Minibinder mutations against a C_GCAxxG_C_C family protein

The surface covered by the binder was mostly helical: a strip of leucines flanked by glutamates and lysines, with a loop at one end. It belonged to a C_GCAxxG_C_C family protein from unclassified Candidatus Bathyarchaeota, and the sequence used may be one domain of that protein. All structures were computed, as was every judgment of whether binding rose, fell or held; nothing was measured.

Target sequence: MIDDKSIYVEEAIQHFKTGYNCAQSVLLTLQKFWDVEFPLEPKVVSTFGGGIGRRGSVCGALTGGVTAIGVKYGANKPVSAERELGYLLTLKFYNQFEEKCGGVTCRELIGYDLTNEKEFKRAKDADVFNEKCVNFIKNAVEILLDLNEKLK

Starting binder, 83 residues: GLEELERRLDEKFGISPENLRALVKAAEVTAQDDLKEENPEEAAKMSDEEFHEKFKDEIDEMVYRYLARVFGEENAEEIMENR

A model of the two together, with the target as the first chain:
């Protein structure tokens, strides 16, 4: 039942507000939505925050969602056609995220270089994570739930 | 029949029947999205269902070509026949 997208968006945002980063927040939410058999393990994506270790590269909401696709649809065997399914869905997710958010990297999306101490302080002072990153988390969750609906 | 095709594809290519169906559906959605980008005026004038019906042959050809690259032509033909 996915007619209540707002419930999962709220859950992901709540994960973020309790202190998980963007990648953990998206992954935890999508693992619950897809009800995958393995335990929720946000540890595995914790290092993707801040655009991969705060480098300002690919947004954590995107990498967390890519990981969630892998958990649900990924290939567990070498040289497996199931990898093609994961690639198709990941490319669609990536492109839709870029279109809806206006970019894919943390640096370009929030406008701050988190490797620079003064810029990091300014990002925190401006509350940029609540002002901007919540929307990227929302968009990632919505795109993935919409993709799931199209696969039915 | 279809069960034999799915078993053979699972054995040879490591894809479950459920994920094969998901892959075919994802390929169809992708083909339709690509065609909408190539035909934006027509995409804007009709529903998703109307667009799919109008471009059905093009969508099917794009899906076939994708499946042929992954599974080979004979398997792709058989997959398309059994959808």
């Amino acid at each position: 039942m996915i007619d209540d997208k707002s419930i999962y968006v709220e859950e992901a945002i709540q994960h973020f507000k309790t202190g998980y980063n963007c990648a953990q927040s998206v992954l935890l939410t999508l693992q619950k939505f897809w009800d995958v058999e393995f335990p929720l393990e946000p540890k595995v994506v914790s290092t993707f925050g801040g655009g991969i270790g705060r480098r300002g590269s690919v947004c954590g909401a995107l990498t967390g969602g890519v990981t969630a696709i892998g958990v649900k649809y990924g290939a567990n065997k070498p040289v497996s056609a199931e990898r093609e399914l994961g690639y198709l869905l990941t490319l669609k997710f990536y492109n839709q995220f870029e279109e809806k958010c206006g970019g894919v990297t943390c640096r370009e999306l929030i406008g701050y270089d988190l490797t620079n101490e003064k810029e990091f302080k300014r990002a925190k002072d401006a509350d940029v994570f609540n002002e901007k990153c919540v929307n990227f988390i929302k968009n990632a969750v919505e795109i993935l739930l919409d993709l799931n609906e199209k696969l039915k | 029949g279809l069960e034999e095709l799915e078993r053979r594809l699972d054995e040879k290519f490591g894809i479950s029947p459920e994920n094969l169906r998901a892959l075919v559906k994802a390929a169809e959605v992708t083909a339709q999205d690509d065609l909408k980008e190539e035909n934006p005026e027509e995409a804007a004038k009709m529903s998703d269902e109307e667009f799919h019906e109008k471009f059905k042959d093009e969508i099917d050809e794009m899906v076939y070509r994708y499946l042929a690259r992954v599974f080979g032509e004979e398997n792709a033909e058989e997959i398309m026949e059994n959808r």

In the starting model, binder residues F13 to S16, at the end of helix 1 and in the following loop, lay against target S80, A81 and E82. The binder's helix 2 ran across target L85 toward K92, K150 and L151, while its helix 4 met target A81, E84 and L88. Each candidate was made from, and compared with, the best design so far, called the baseline.

Candidate 1. The predicted verdict on G14->S + L23->D + V29->G was much worse binding. No reliable bound arrangement emerged. In the baseline, the binder's loop residue G14 had made a backbone hydrogen bond to target S80, and on helix 2, L23 had packed against target E84 and L85, and V29 against K150. Aspartate plausibly brought a repelling charge near E84, and glycine may have loosened the helix, but the effects could not be separated.

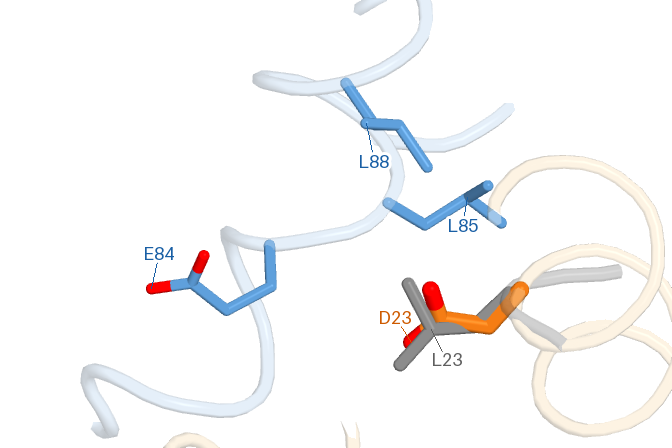
L23->D near target E84, L85 and L88, with the old side chain gray, the new one orange and target residues blue. Each close-up shows one of several predicted models, with close polar atoms joined by dashes; the text counts only contacts that most of the models share.

Candidate 2. With G14->H + L23->F + A26->L, the binder was predicted to bind better. H14 kept the backbone bond to target S80 and added packing against K77 and S80. F23 reached target L88 as well as E84 and L85. Where A26 had only grazed the surface, L26 settled against target L88, L89, K92 and L151. Binder Y66 lost its hydrogen bond to target E84. Fuller coverage of the leucine strip was a likely benefit, though credit belonged to the set, which became the baseline.

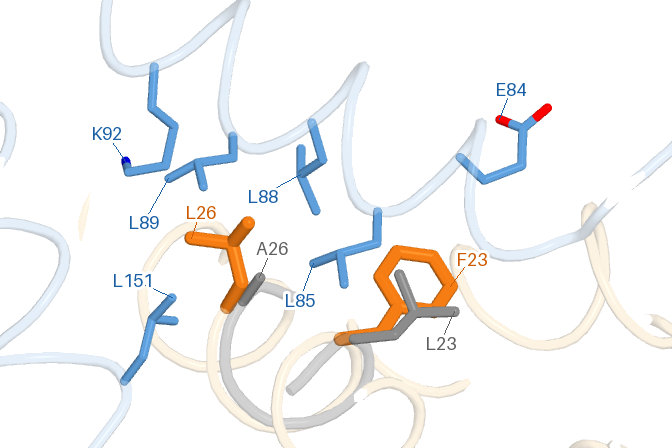
A26->L and L23->F with target E84, L85, L88, L89, K92 and L151.

Candidate 3. Relative to the baseline, K54->A left the predicted association about the same. This helix 4 position had no lasting contact with the target as lysine or alanine, which probably explained why removing its charge mattered little. The mutation was not kept.

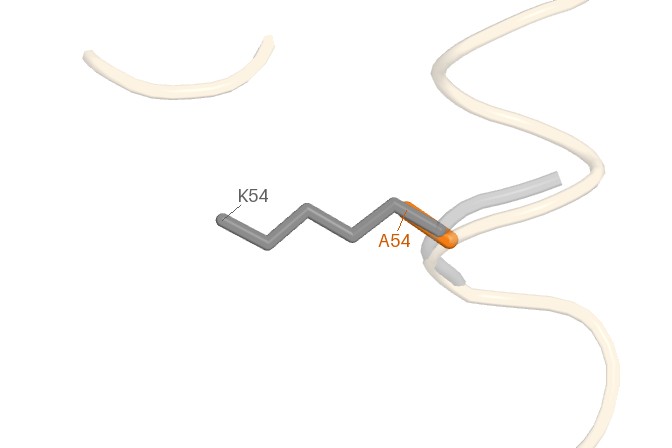
K54->A, with no target residue close enough to be drawn.

Candidate 4. I read E61->Q as neutral for predicted binding. It replaced an acid on helix 4 with an amide of similar size, and neither engaged the target consistently. The baseline stood.

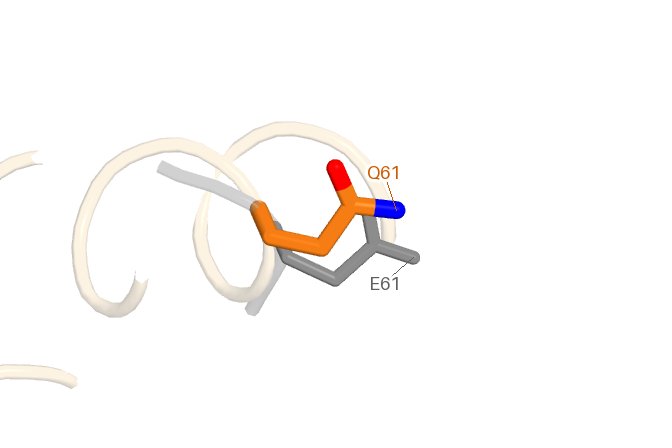
E61->Q, with no target residue near enough to appear.

Candidate 5. The computed verdict on V70->I was steady binding. On helix 4, valine had rested against target A81 and E84, whereas isoleucine held only E84, and binder A22 slipped off target L85. The extra carbon apparently found nothing useful to fill, and V70 stayed.

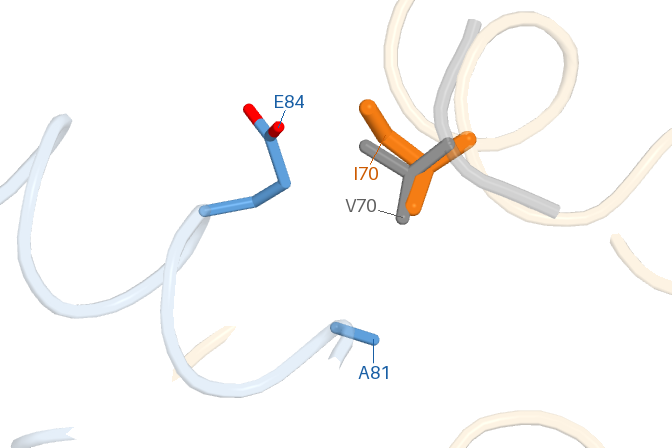
V70->I beside target A81 and E84.

Candidate 6. As for F13->H + F23->L + Y66->F, the binder was expected to bind about as well as before. H13 preserved the hydrogen bond to target A81, which joined backbone to backbone and so needed no particular side chain. L23 kept target E84 and L85 but gave up L88. Position 66 only skimmed the target, with or without its hydroxyl. Small gains and losses could have cancelled, and the baseline was unchanged.

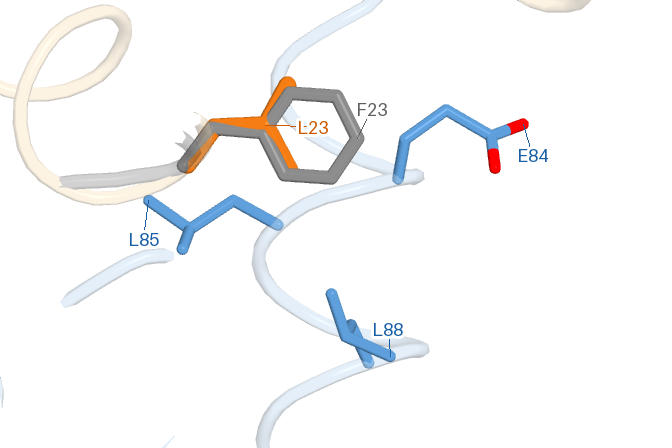
F23->L with target E84, L85 and L88.

Candidate 7. Compared with the baseline, A27->F weakened the modelled association. On helix 2, alanine had scarcely reached target L88, and phenylalanine packed against it. The neighbors shifted: binder F23 traded target L88 for A81, L26 gained L85 and T30 gained K92, while A22 lost L85 and V70 lost E84. I inferred that the ring won its contact by disturbing the surrounding fit. It was dropped.

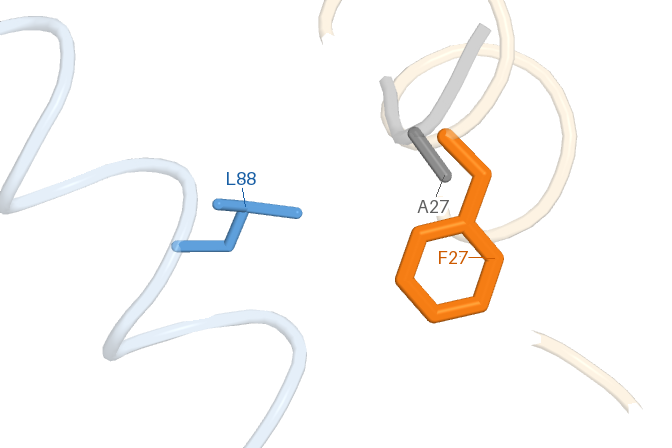
A27->F next to target L88.

Candidate 8. By the calculation, R7->A + A27->I was a gain for binding. The contacts did not explain it. Position 7, on helix 1, had no regular target contact before or after, and I27 only brushed target L88, as alanine had. Binder A22 and F23 even lost their packing on target L85 and L88, respectively. An effect on the binder's own fold was possible. Both mutations entered the baseline.

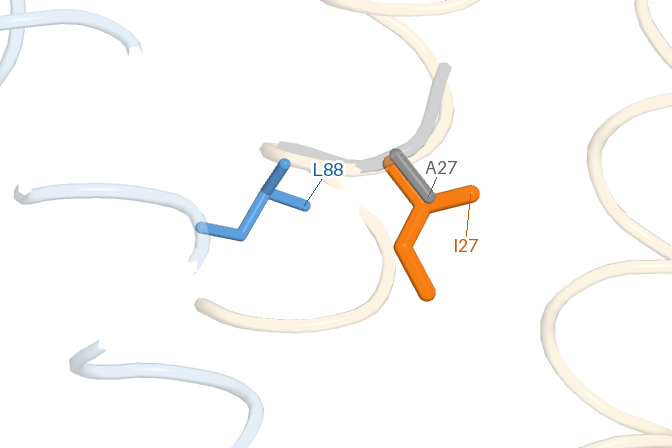
A27->I next to target L88.

Candidate 9. For I27->W, the predicted verdict was much worse binding. Tryptophan pressed against target L88, binder A22 regained target L85, and T30 formed a hydrogen bond to target K92. However, binder Y66 came off target L88 and V70 off E84. As with phenylalanine, a large ring here seemed to displace helix 4 from the target. I27 was retained.

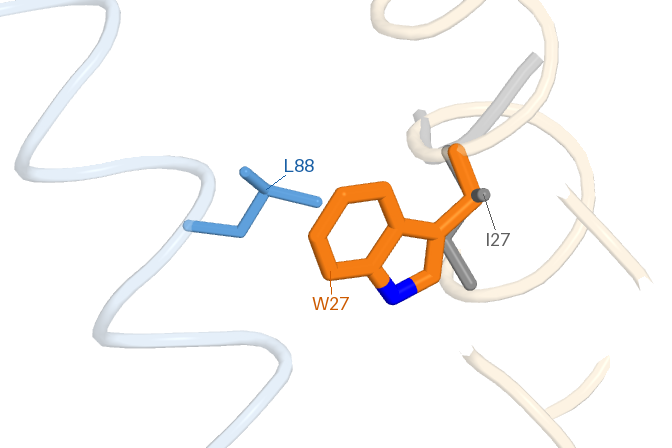
I27->W beside target L88.

Candidate 10. With K12->E + A22->L + F23->L, the binder ended up with weaker predicted binding. Position 12 stayed clear of the target. On helix 2, L22 packed against target Y73 and L85, which alanine had hardly reached, and L23 kept E84 and L85. Binder Y66 recovered its bond to target E84, while V29 left K150. These contacts gave no clear reason for the loss, and none of the mutations was kept.

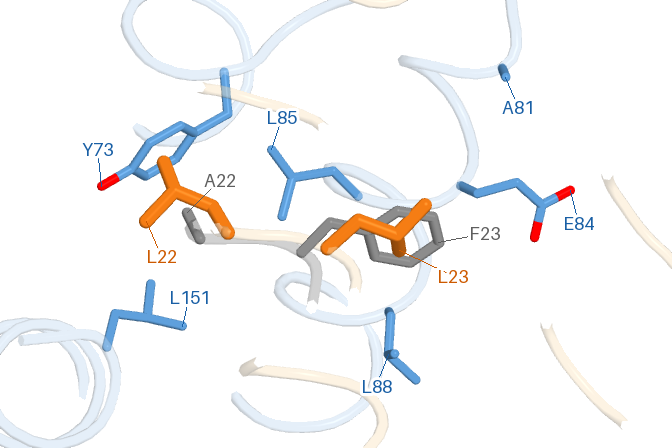
F23->L and A22->L with target Y73, A81, E84, L85, L88 and L151.

Candidate 11. Against the baseline, A22->I strengthened the computed association. Alanine had sat at the limit of contact with target Y73, L85 and L151; isoleucine packed against Y73 and L151. Its compact, branched side chain probably filled the nonpolar gap between them, outweighing the loss of binder V29's contact with target K150. I22 was carried forward.

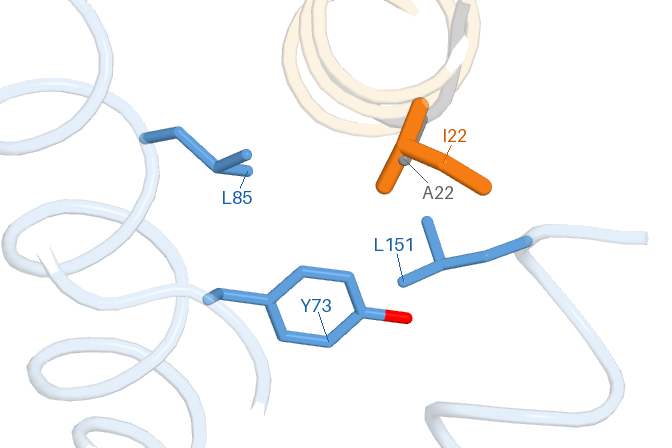
A22->I among target Y73, L85 and L151.

Candidate 12. I took L9->V + I27->A as a predicted loss for binding. Position 9, on helix 1, made no persistent target contact, and position 27 remained marginal to target L88. Binder I22, F23 and V29 actually gained packing on target L85, L88 and K150, respectively, so the contacts offered no explanation. The result fitted a preference for isoleucine at 27, but shortening L9 could also have hurt the fold. The baseline stood.

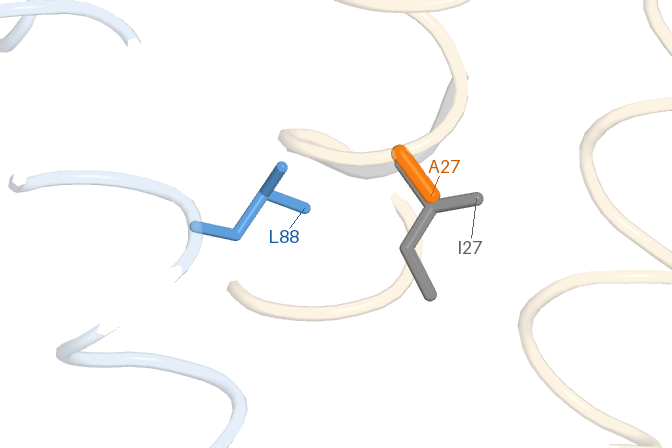
I27->A next to target L88.

Candidate 13. The modelled verdict on F23->L, now alone, was worse binding. Both residues packed against target E84 and L85, and with leucine, binder I22 gained target L85 and Y66 bonded to E84. The contacts therefore did not account for the drop. Phenylalanine may have filled the space better in this background, although the same swap had been tolerated alongside other mutations in candidate 6. F23 stayed.

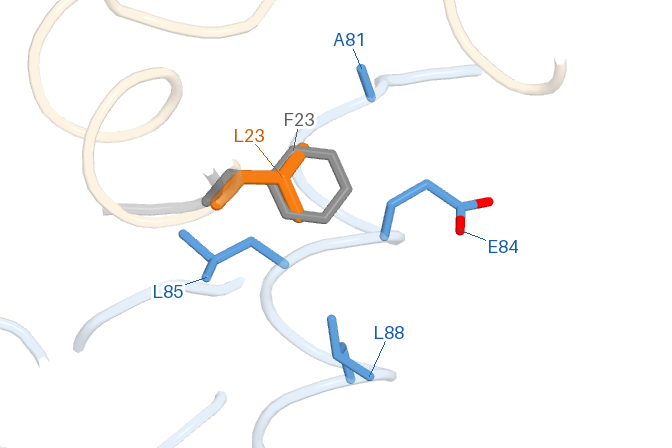
F23->L with target A81, E84, L85 and L88.

Candidate 14. As for H14->L + I22->V + F23->K, the binder was predicted to bind far worse, with no dependable docked structure. The mutations altered the residues that had covered target K77 and S80, Y73 and L151, and E84 and L85, respectively. Lysine might have paired with E84, but burying its charge against L85 was likely costly. No single cause was isolated, and the set was discarded.

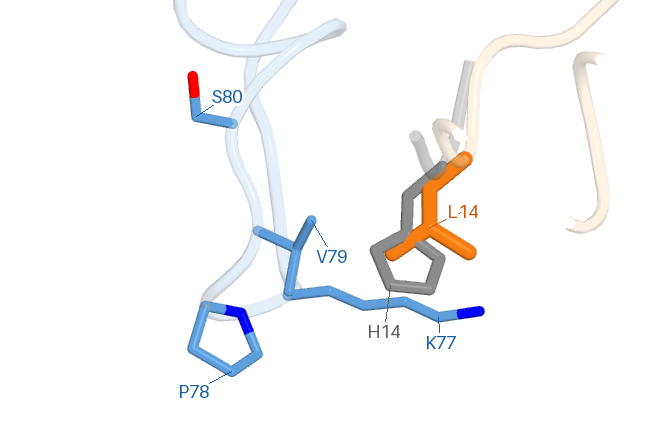
H14->L near target K77, P78, V79 and S80.

Candidate 15. Relative to the baseline, K25->S + I27->Y + F71->K greatly weakened the predicted association, and the binder's placement became uncertain. Binder K25 had lain against target L151, and F71, on helix 4, against A81. Serine was probably too short to replace the first contact and lysine too polar for the second, while tyrosine put another ring at 27. Any of these could have contributed; none was kept.

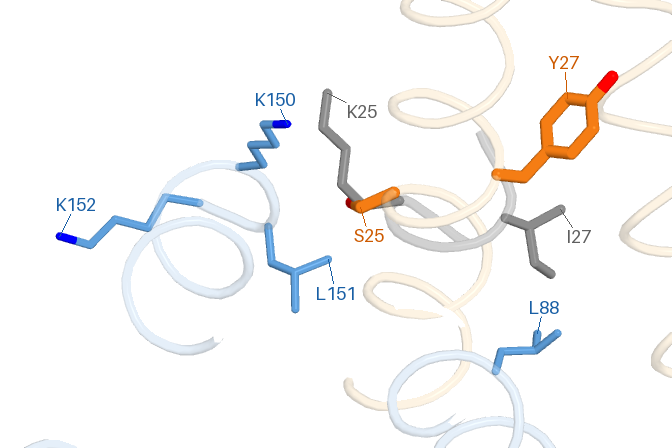
K25->S and I27->Y with target L88, K150, L151 and K152.

Candidate 16. On my reading of the prediction, N19->Q was a loss for binding. Near the start of helix 2, asparagine had hydrogen-bonded to target E82 and packed against E82 and L85. Glutamine merely grazed L85, and binder S16 also lost its backbone bond to E82, though I22 picked up L85. The same amide on a longer arm apparently no longer fitted the polar arrangement around E82. N19 remained.

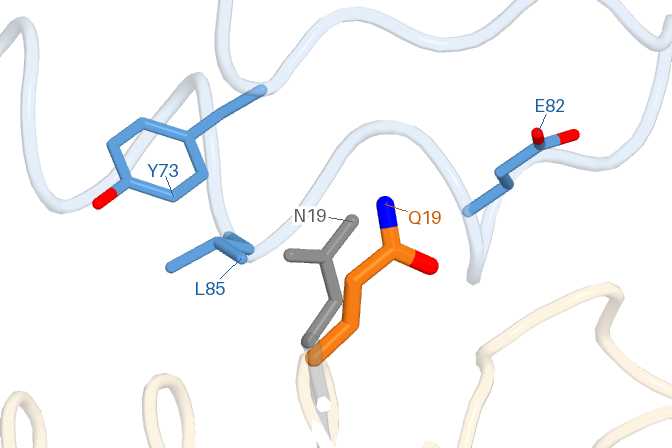
N19->Q with target Y73, E82 and L85.

Candidate 17. The computed verdict on F23->V + D33->Y was far worse binding, with no trustworthy complex. Valine offered less surface than the ring that had covered target E84 and L85. Tyrosine removed the charge behind binder D33's salt bridge, from helix 2 to target K92. Either change could have been responsible, and both were rejected.

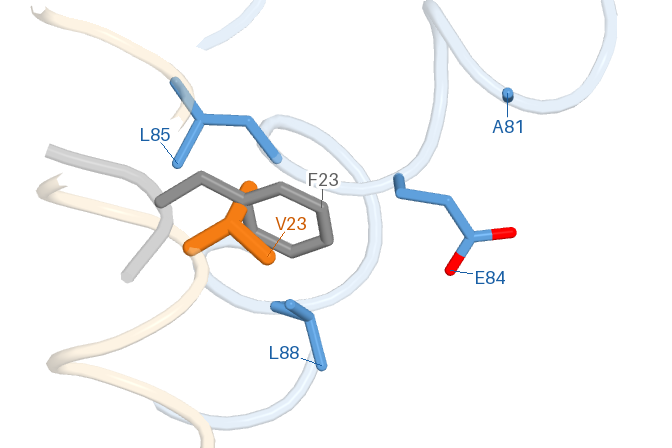
F23->V near target A81, E84, L85 and L88.

Candidate 18. With H14->G + F23->L + Y66->F, the binder was expected to bind worse. G14 kept the backbone bond to target S80 but lost the packing on K77 and S80. L23 held only target L85, F66 covered L88 as tyrosine had, and binder I22 gained L85. Since F23->L had lowered predicted binding by itself, this did not establish a separate benefit from H14. The baseline was retained.

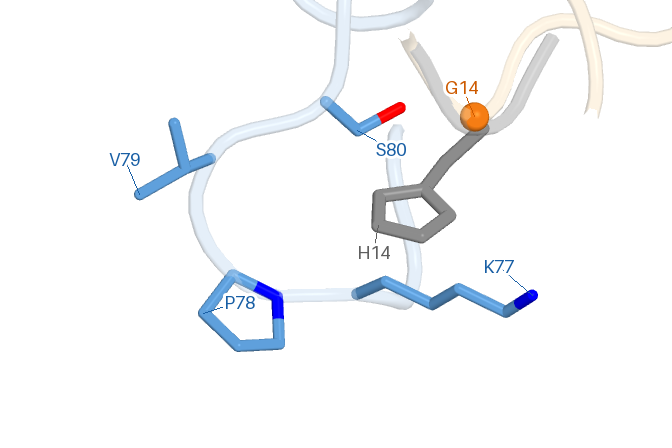
H14->G beside target K77, P78, V79 and S80.

Candidate 19. Compared with the baseline, I22->M weakened the modelled association. Methionine packed against the same target residues, Y73 and L151, so the contacts alone did not distinguish the two. Its longer, more flexible chain may have fitted less snugly or cost more to hold still. I22 was kept.

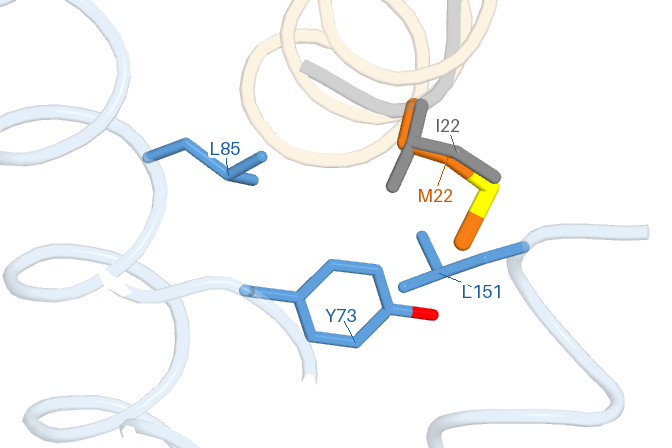
I22->M among target Y73, L85 and L151.

The best design was candidate 11, carrying R7->A + G14->H + A22->I + L23->F + A26->L + A27->I. It was predicted to bind far better than the starting binder, and its interface was modelled with confidence.

Final binder: GLEELEARLDEKFHISPENLRIFVKLIEVTAQDDLKEENPEEAAKMSDEEFHEKFKDEIDEMVYRYLARVFGEENAEEIMENR

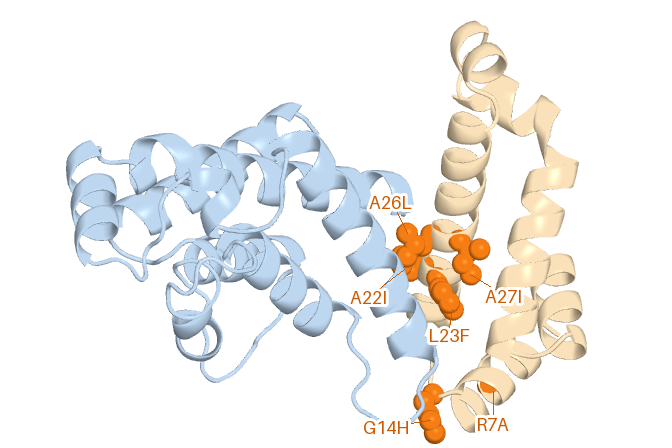
The whole final complex, with the target pale blue, the binder pale orange and side chains that differ from the start as orange spheres.

For this target, the predictions favored a well-fitted nonpolar face on the binder's helix 2. The clearest preferences were isoleucine at 22, between target Y73 and L151, and phenylalanine at 23, over target E84 and L85. Leucine at 26, against target L88, L89, K92 and L151, histidine at 14, against K77 and S80, and isoleucine at 27 also belonged to the favored design, though their benefits were never isolated.

Around that face, the models favored the short amide of binder N19 at target E82. They retained backbone bonds from binder residues 13, 14 and 16 to target A81, S80 and E82, and the salt bridge from binder D33 to target K92. Binder I15, K25, Y66, V70 and F71 completed the packing, while the changes tried at 54 and 61 made little difference.

The predictions disfavored aromatic rings at binder position 27, glutamine at 19 and methionine at 22. Every combination with a charged residue or valine at 23 also fared very poorly. Added contacts often accompanied weaker predicted binding, so a larger side chain was favored only where it seemed to suit both the target surface and its neighbors in the binder.